# A minibinder against a TonB C-terminal domain-containing protein

The target is a TonB C-terminal domain-containing protein from Chitinophagaceae.

Target sequence: MRKLLFGLFLSAASLTAPAQTVGVALNANTRDTVGVFTKVDVEADYPGGLPAWKQFLYSNLNPDPIASALPKKTKYFEQTARVQFIVCSDGTVCNVKVLNDVLPAVRREAERVIRQSGTWVPAEQNGRKVKAYRTQPITFVITD

Starting binder sequence: SPRSIRTILPIIERILDDDDDDDDDRYHDYETFKKDGRPIVLFYHYYRNDDGDYLSIHLIITR

The predicted pose of the binder on its target:
Amino acid sequence: MRKLLFGLFLSAASLTAPAQTVGVALNANTRDTVGVFTKVDVEADYPGGLPAWKQFLYSNLNPDPIASALPKKTKYFEQTARVQFIVCSDGTVCNVKVLNDVLPAVRREAERVIRQSGTWVPAEQNGRKVKAYRTQPITFVITD
Amino acid sequence: SPRSIRTILPIIERILDDDDDDDDDRYHDYETFKKDGRPIVLFYHYYRNDDGDYLSIHLIITR
């Protein structure tokens, strides 16, 4: 039996996250962080679950800008972009950013694909739809 | 194509070898397809550790 659990990796803000109350913002540096949860009862999910998420990625991930940015002599390239974003209570995706230092072409493609993913199923806390963070690691491997 | 699989399998095996220790359940899945005649692999890795459940996505392409 397949285990189709979708997990959220919490960053350095996990300890400073408000005790799962009234969605208090953890990071005042961004306009979309007011009332955003870092831990929830039900995590935000892509509509249609994993099969739909796979199909979207298959149709939309584009390695060509990354491959073109590499020196011609590059025989092997590998980078993981840890893409953090907010799924709002209406399912819209915002505040998309890559948390770690990566090649600019990797950052652009990873952020682009998440921004293009459309409307998600919102997270739930205490039976109510809430704004919540998601982090999706995406690894690009370019090899000869 | 057989050539593309030979290039990509060692990468998948290395990803799986790097991902050990306290993981309880691991599920792996991949899809192979072509874009503009070039083989592409999407490799999905699901695992659980003390901090929760994780999904890693790997896009692997030969240039």

All structures and binding outcomes here are computed predictions, not measurements.

## The binder's sheet and the target's helices

Trial 1 changes Y to F at position 27 and K to L at position 35 in binder strand 1, and I to F at position 57 in strand 3. The variant is predicted to associate less readily than the starting design and is set aside. Originally, binder Y27 grazes target K54, binder K35 hydrogen-bonds to target N62, and binder I57 rests against target W53, L57 and Q136. The variant cannot be placed reliably, so the cause remains open.

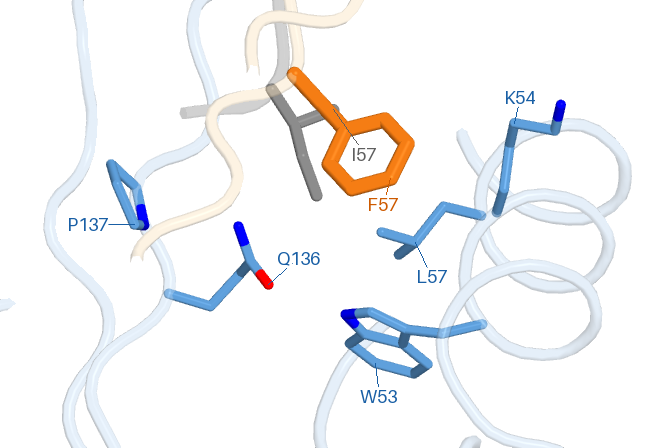
I to F at position 57 near target W53, L57 and Q136, with the old side chain gray, the new one orange and target residues blue. These views use one predicted model apiece and draw its polar contacts as dashes; a bond that most other predictions lack is treated as absent in the text.

Trial 2 makes F to A at position 33 and K to L at position 35, both in strand 1. What they produce is weaker predicted binding, and neither is kept. Alanine still meets target Y58, while leucine trades the hydrogen bond to target N62 for contact with P63, and the binder shifts. Either the smaller surface against Y58 or the missing polar group could be responsible.

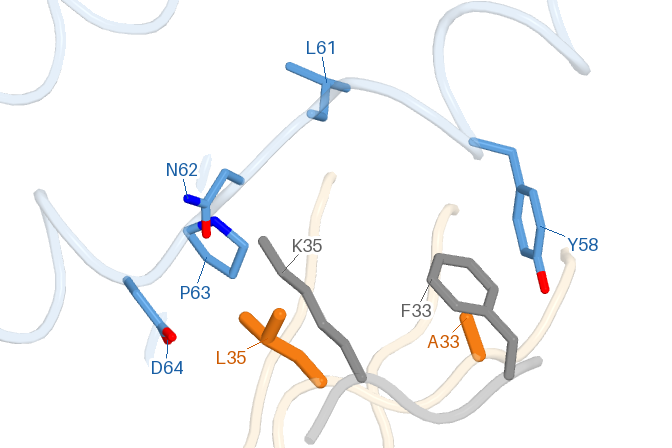
K to L at position 35 and F to A at position 33, near target Y58, N62 and P63.

Trial 3 combines P to A at position 10 in the helix, Y to F at position 44 in strand 2, and I to L at position 61 in strand 3. Once these are made, the modelled interaction is strengthened, and all are carried forward. Binder F44 keeps tyrosine's contact with target K54 and adds L57, a plausible partner for a nonpolar ring. Binder L61 retains target P63 and I142, and position 10 has no stable contact before or after. No edit can be credited alone.

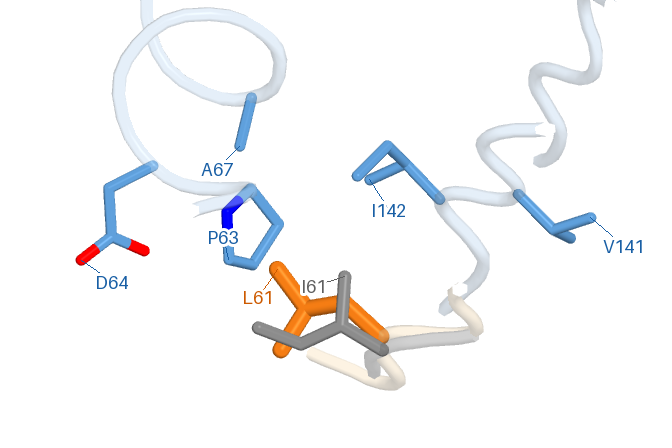
I to L at position 61, near target P63, V141 and I142.

## The paired strands and their flanks

Trial 4 makes K to A at position 35 and R to L at position 63, the binder's C terminus. After these edits, predicted affinity is lower than for the best design so far, which stands. Binder K35 loses its hydrogen bond to target N62 and salt bridge with D64. Binder L63 still contacts target I142 and T143, but lacks arginine's hydrogen bond to the T74 backbone and salt bridge with D144. Leaving these acidic residues without their partners is a likely cost.

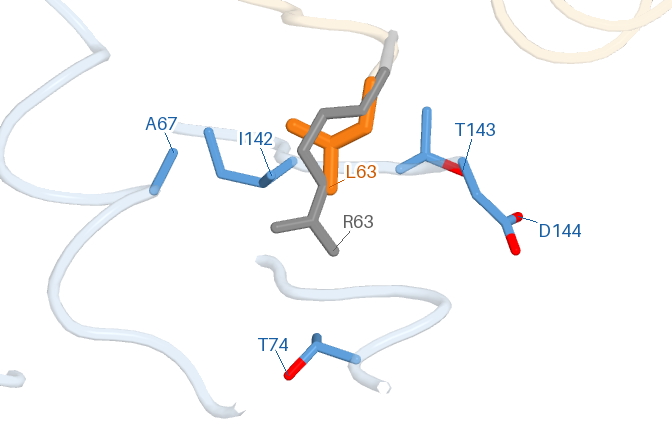
R to L at position 63, near target T74, I142 and D144.

Trial 5 pairs F to L at position 43 in strand 2 with H to F at position 58 in strand 3. The computed effect on binding is essentially null, so neither is adopted. Position 43 makes no lasting contact in either form, and phenylalanine lies against target T139 as histidine does, suggesting that either ring serves.

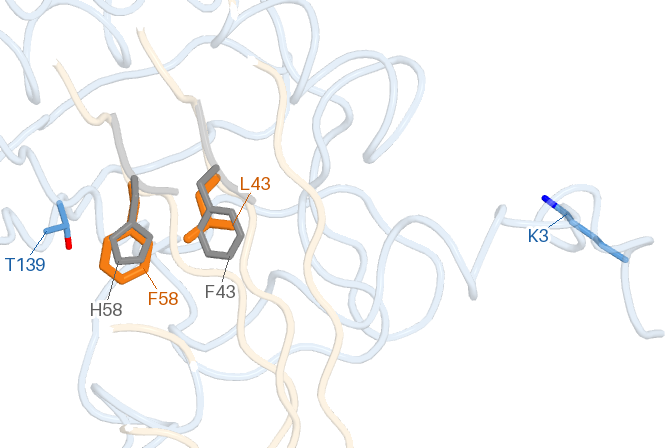
H to F at position 58 and F to L at position 43, with target K3 and T139.

In trial 6, the binder carries I to A at position 11 in the helix and R to E at position 63. It is predicted to underperform the best design so far by a wide margin and is discarded. No dependable structure emerges. Alanine shortens a side chain that touched target Y76, and glutamate may repel target D144, arginine's former partner.

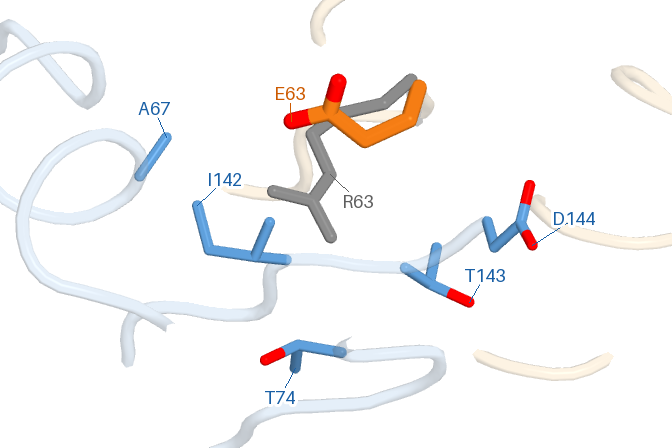
R to E at position 63, near target T74, T143 and D144.

Trial 7 introduces R to Y at position 38 in strand 2 and I to Q at position 57. The variant is expected to associate about as readily as the best design so far and is not retained. Binder R38's salt bridge with target D64 disappears, as does binder K35's hydrogen bond to target N62. Glutamine keeps contact with target L57 and adds hydrogen bonds to W53, Q136 and the P137 backbone. Gains and losses may cancel.

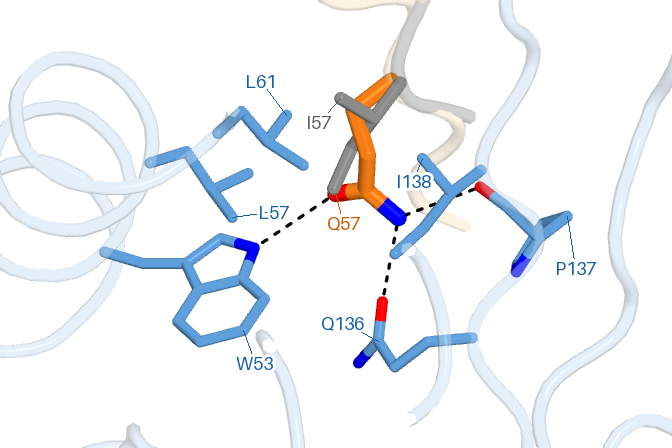
I to Q at position 57, near target W53, Q136 and P137.

Trial 8 makes F to R at position 44, D to Q at position 51 in a loop, and H to F at position 58. What they produce is much weaker predicted binding, and all are dropped. The complex is too uncertain to show what becomes of binder D51's contact with target S11. Since phenylalanine at 58 is tolerated in trial 5, a likelier culprit is arginine, which brings positive charge to a site beside target K54 and nonpolar L57.

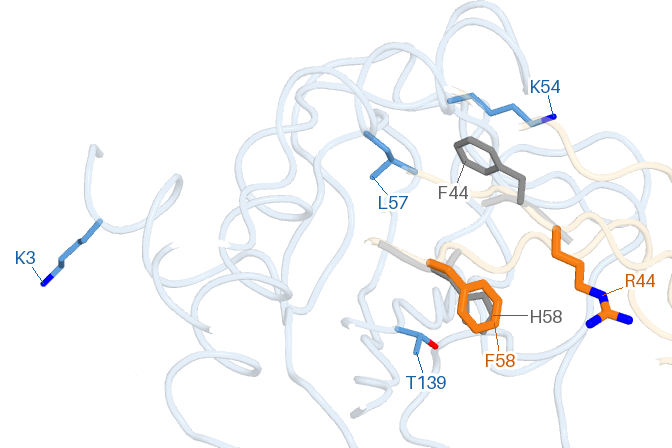
F to R at position 44 and H to F at position 58, with target K54, L57 and T139.

Trial 9 combines D to E at position 18 in the helix, L to Q at position 42 in strand 2, and S to W at position 56 in strand 3. Once these are made, the modelled interaction is undermined, and none is kept. Binder L42 sits against target L57 and Y58; glutamine hydrogen-bonds to their backbones but packs only against Y58. Tryptophan increases contact with target P137, and position 18 stays unengaged. The added contacts may not repay the cost of burying a polar amide.

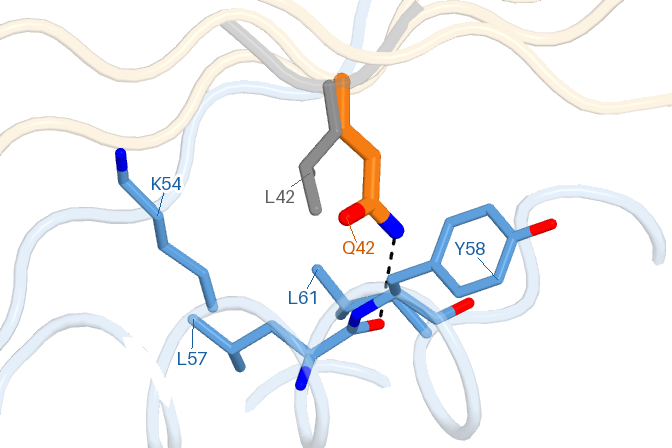
L to Q at position 42, near target L57, Y58 and L61.

Trial 10 makes Y to A at position 46 in strand 2 and H to Y at position 58. Their predicted effect on binding is negligible, leaving the best design so far unchanged. Neither residue at 46 engages the target consistently here, and tyrosine at 58 takes over histidine's contact with target T139.

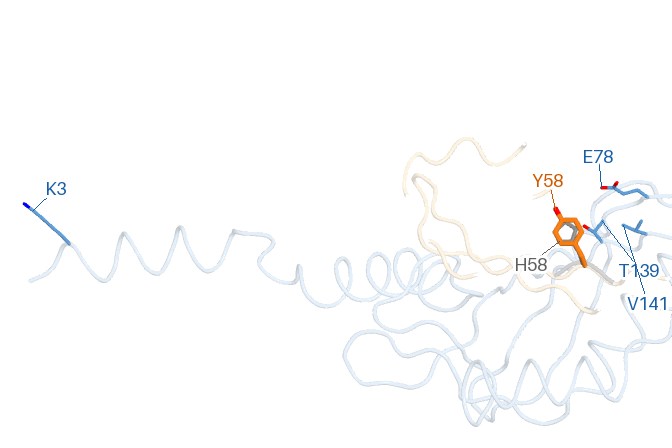
H to Y at position 58, near target E78, T139 and V141.

In trial 11, the binder carries Y to R at position 54 and I to V at position 57, both in strand 3. It roughly matches the best design so far in predicted binding and does not replace it. Position 54 exchanges a hydrogen bond to target S11 for a salt bridge with E43. Valine no longer reaches target Q136 but keeps L57 and the backbone pairing with T139, which may matter more than isoleucine's extra carbon.

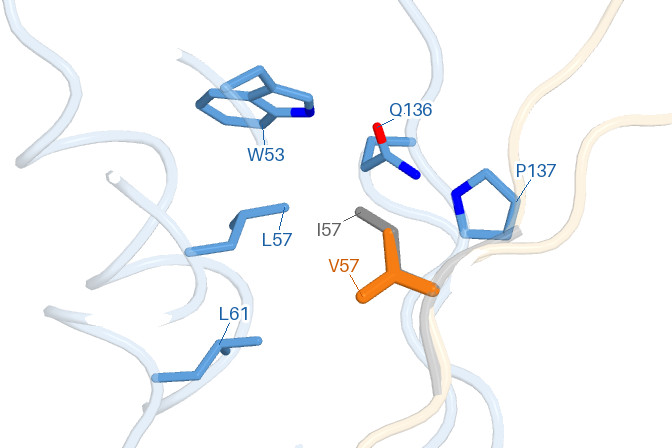
I to V at position 57, near target W53, L57 and Q136.

## Side chains across the sheet

Trial 12 introduces E to R at position 31 in strand 1 and T to V at position 62 in strand 3. The variant is predicted to associate more readily and becomes the best design so far. Where glutamate only brushes target Y58, arginine lies against it and hydrogen-bonds to target Q55. Valine, like threonine, contacts target T143. Arginine's long side chain suits an aromatic neighbor and offers the clearer explanation, although it is not tested alone.

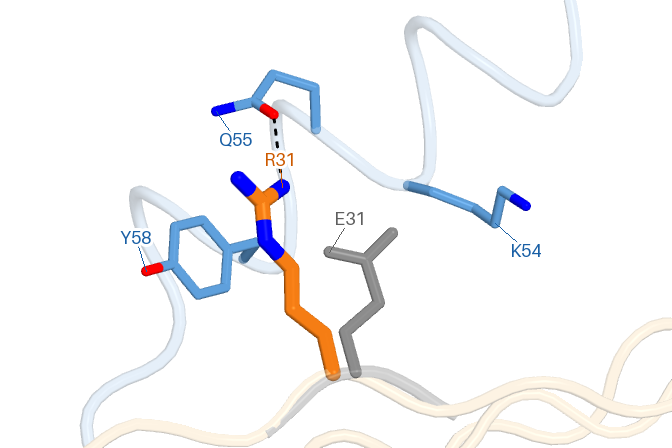
E to R at position 31, near target Q55 and Y58.

Trial 13 makes S to D at position 56 and H to Y at position 58. What they produce is tighter predicted binding, and both are kept. Position 56 still skims target P137, and position 58 still rests on target T139, so the contacts do not explain the gain. The same tyrosine brings no net benefit in trial 10, which points tentatively to aspartate or the combination.

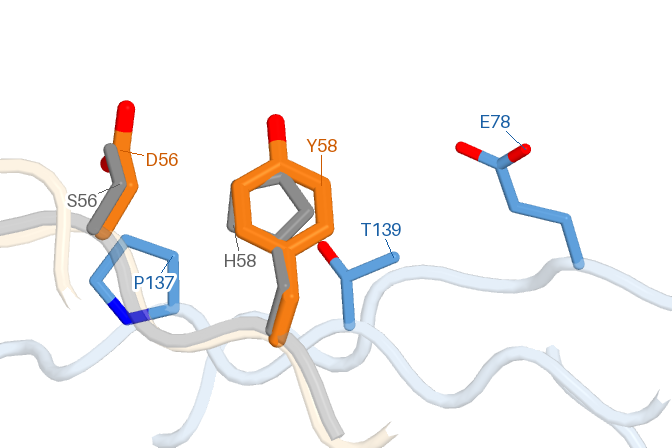
H to Y at position 58 and S to D at position 56, near target P137 and T139, with the old binder laid onto the new pose.

Trial 14 pairs F to L at position 44 with Y to M at position 58. Once these are made, the modelled interaction is weakened, so both rings stay. Leucine still touches target K54, and methionine reaches target V141 as well as T139, but the binder moves. Flat aromatic surfaces may fit better at one or both sites.

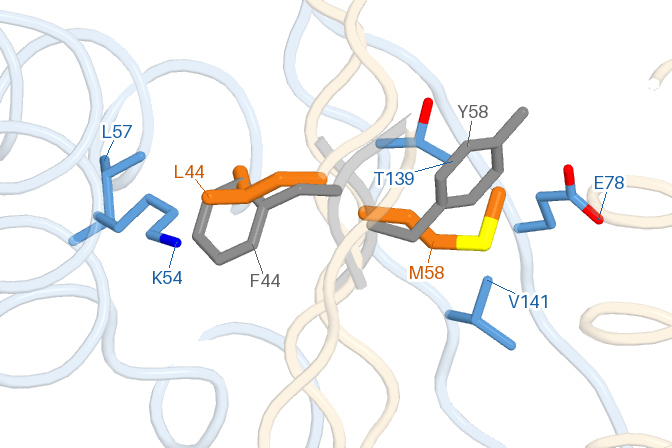
Y to M at position 58 and F to L at position 44, with target K54, T139 and V141.

Trial 15 makes T to I at position 7 in the helix, with I to A at position 40 and Y to A at position 46 in strand 2. After these edits, predicted affinity is higher, and all are carried forward. Position 7 remains at the fringe of target T143 and D144. The alanines at 40 and 46 give up target P63 and L50 respectively, while the binder shifts and its K35 meets P63. Smaller side chains may let the sheet settle differently, but contacts alone do not account for the gain.

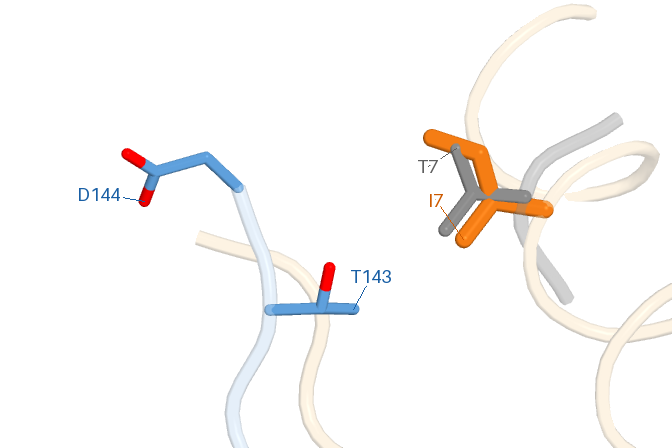
T to I at position 7, near target T143 and D144.

Trial 16 combines F to D at position 44 with L to Y at position 55 in strand 3. The computed effect on binding is strongly unfavorable, and neither is kept. Aspartate forms a salt bridge with target K54 but loses L57, while tyrosine preserves leucine's contacts with target L50 and Q136. The binder also shifts. A charge pair may be a poor substitute for the ring, although tyrosine's bulk could contribute.

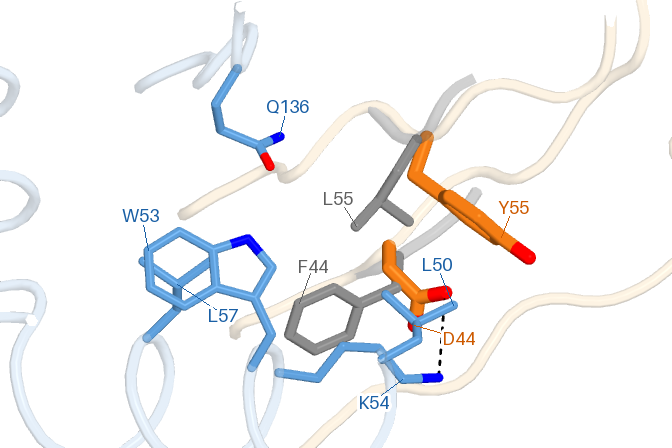
L to Y at position 55 and F to D at position 44, near target L50, K54 and L57.

In trial 17, the binder carries R to L at position 31, L to A at position 55 and Y to R at position 58. It is predicted to fall far short of the best design so far and is discarded. In a shifted complex, position 31 loses its hydrogen bond to target Q55 and position 55 its packing against target L50. These losses may outweigh the new salt bridge from binder R58 to target E78.

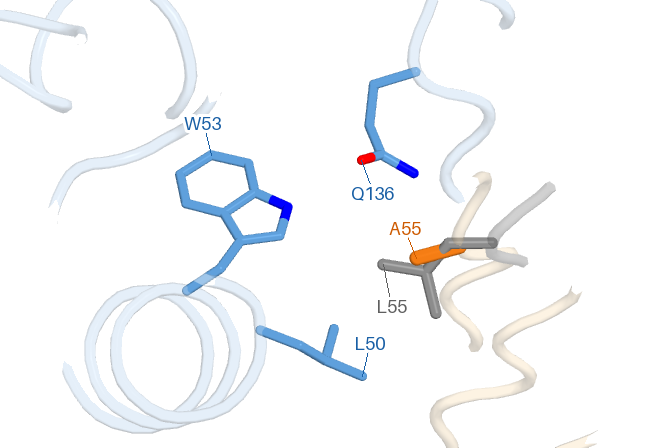
L to A at position 55, near target L50, W53 and Q136.

## The interface as a whole

The best design overall comes from trial 15 and also contains the edits of trials 3, 12 and 13. It is predicted to bind far better than the starting design, with a confidently modelled interface.

Final binder sequence: SPRSIRIILAIIERILDDDDDDDDDRYHDYRTFKKDGRPAVLFFHAYRNDDGDYLDIYLILVR

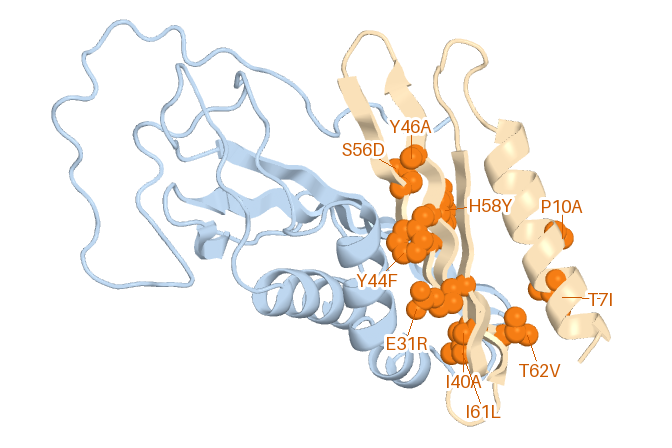
The whole final complex, with the target pale blue, the binder pale orange and side chains that differ from the start as orange spheres.

The predictions favor a binder strand whose positions 57, 59, 61 and 63 pair through the backbone with target T139, V141 and T143. Nonpolar side chains accompany this pairing: binder L59 and L61 against target P63, binder L55 against target L50, and binder F33 and L42 against target Y58. Phenylalanine is preferred at binder position 44, beside target K54 and L57, and an aromatic ring at 58. Binder position 57 appears to accept isoleucine, valine or glutamine.

Around this core, the favored design places its R31 by target Q55 and Y58, its K35 by target D64, and its R63 by target D144. It also has aspartate at 56 and alanines at 40 and 46, whose roles are unclear.

Because every trial combines edits, these preferences are inferences. The predictions argue against a charge of either sign at binder position 44, replacing the leucines at 42 and 55, and removing the positive side chains at 31, 35 and 63. They also caution against giving up nonpolar packing in the core for a new salt bridge or hydrogen bond.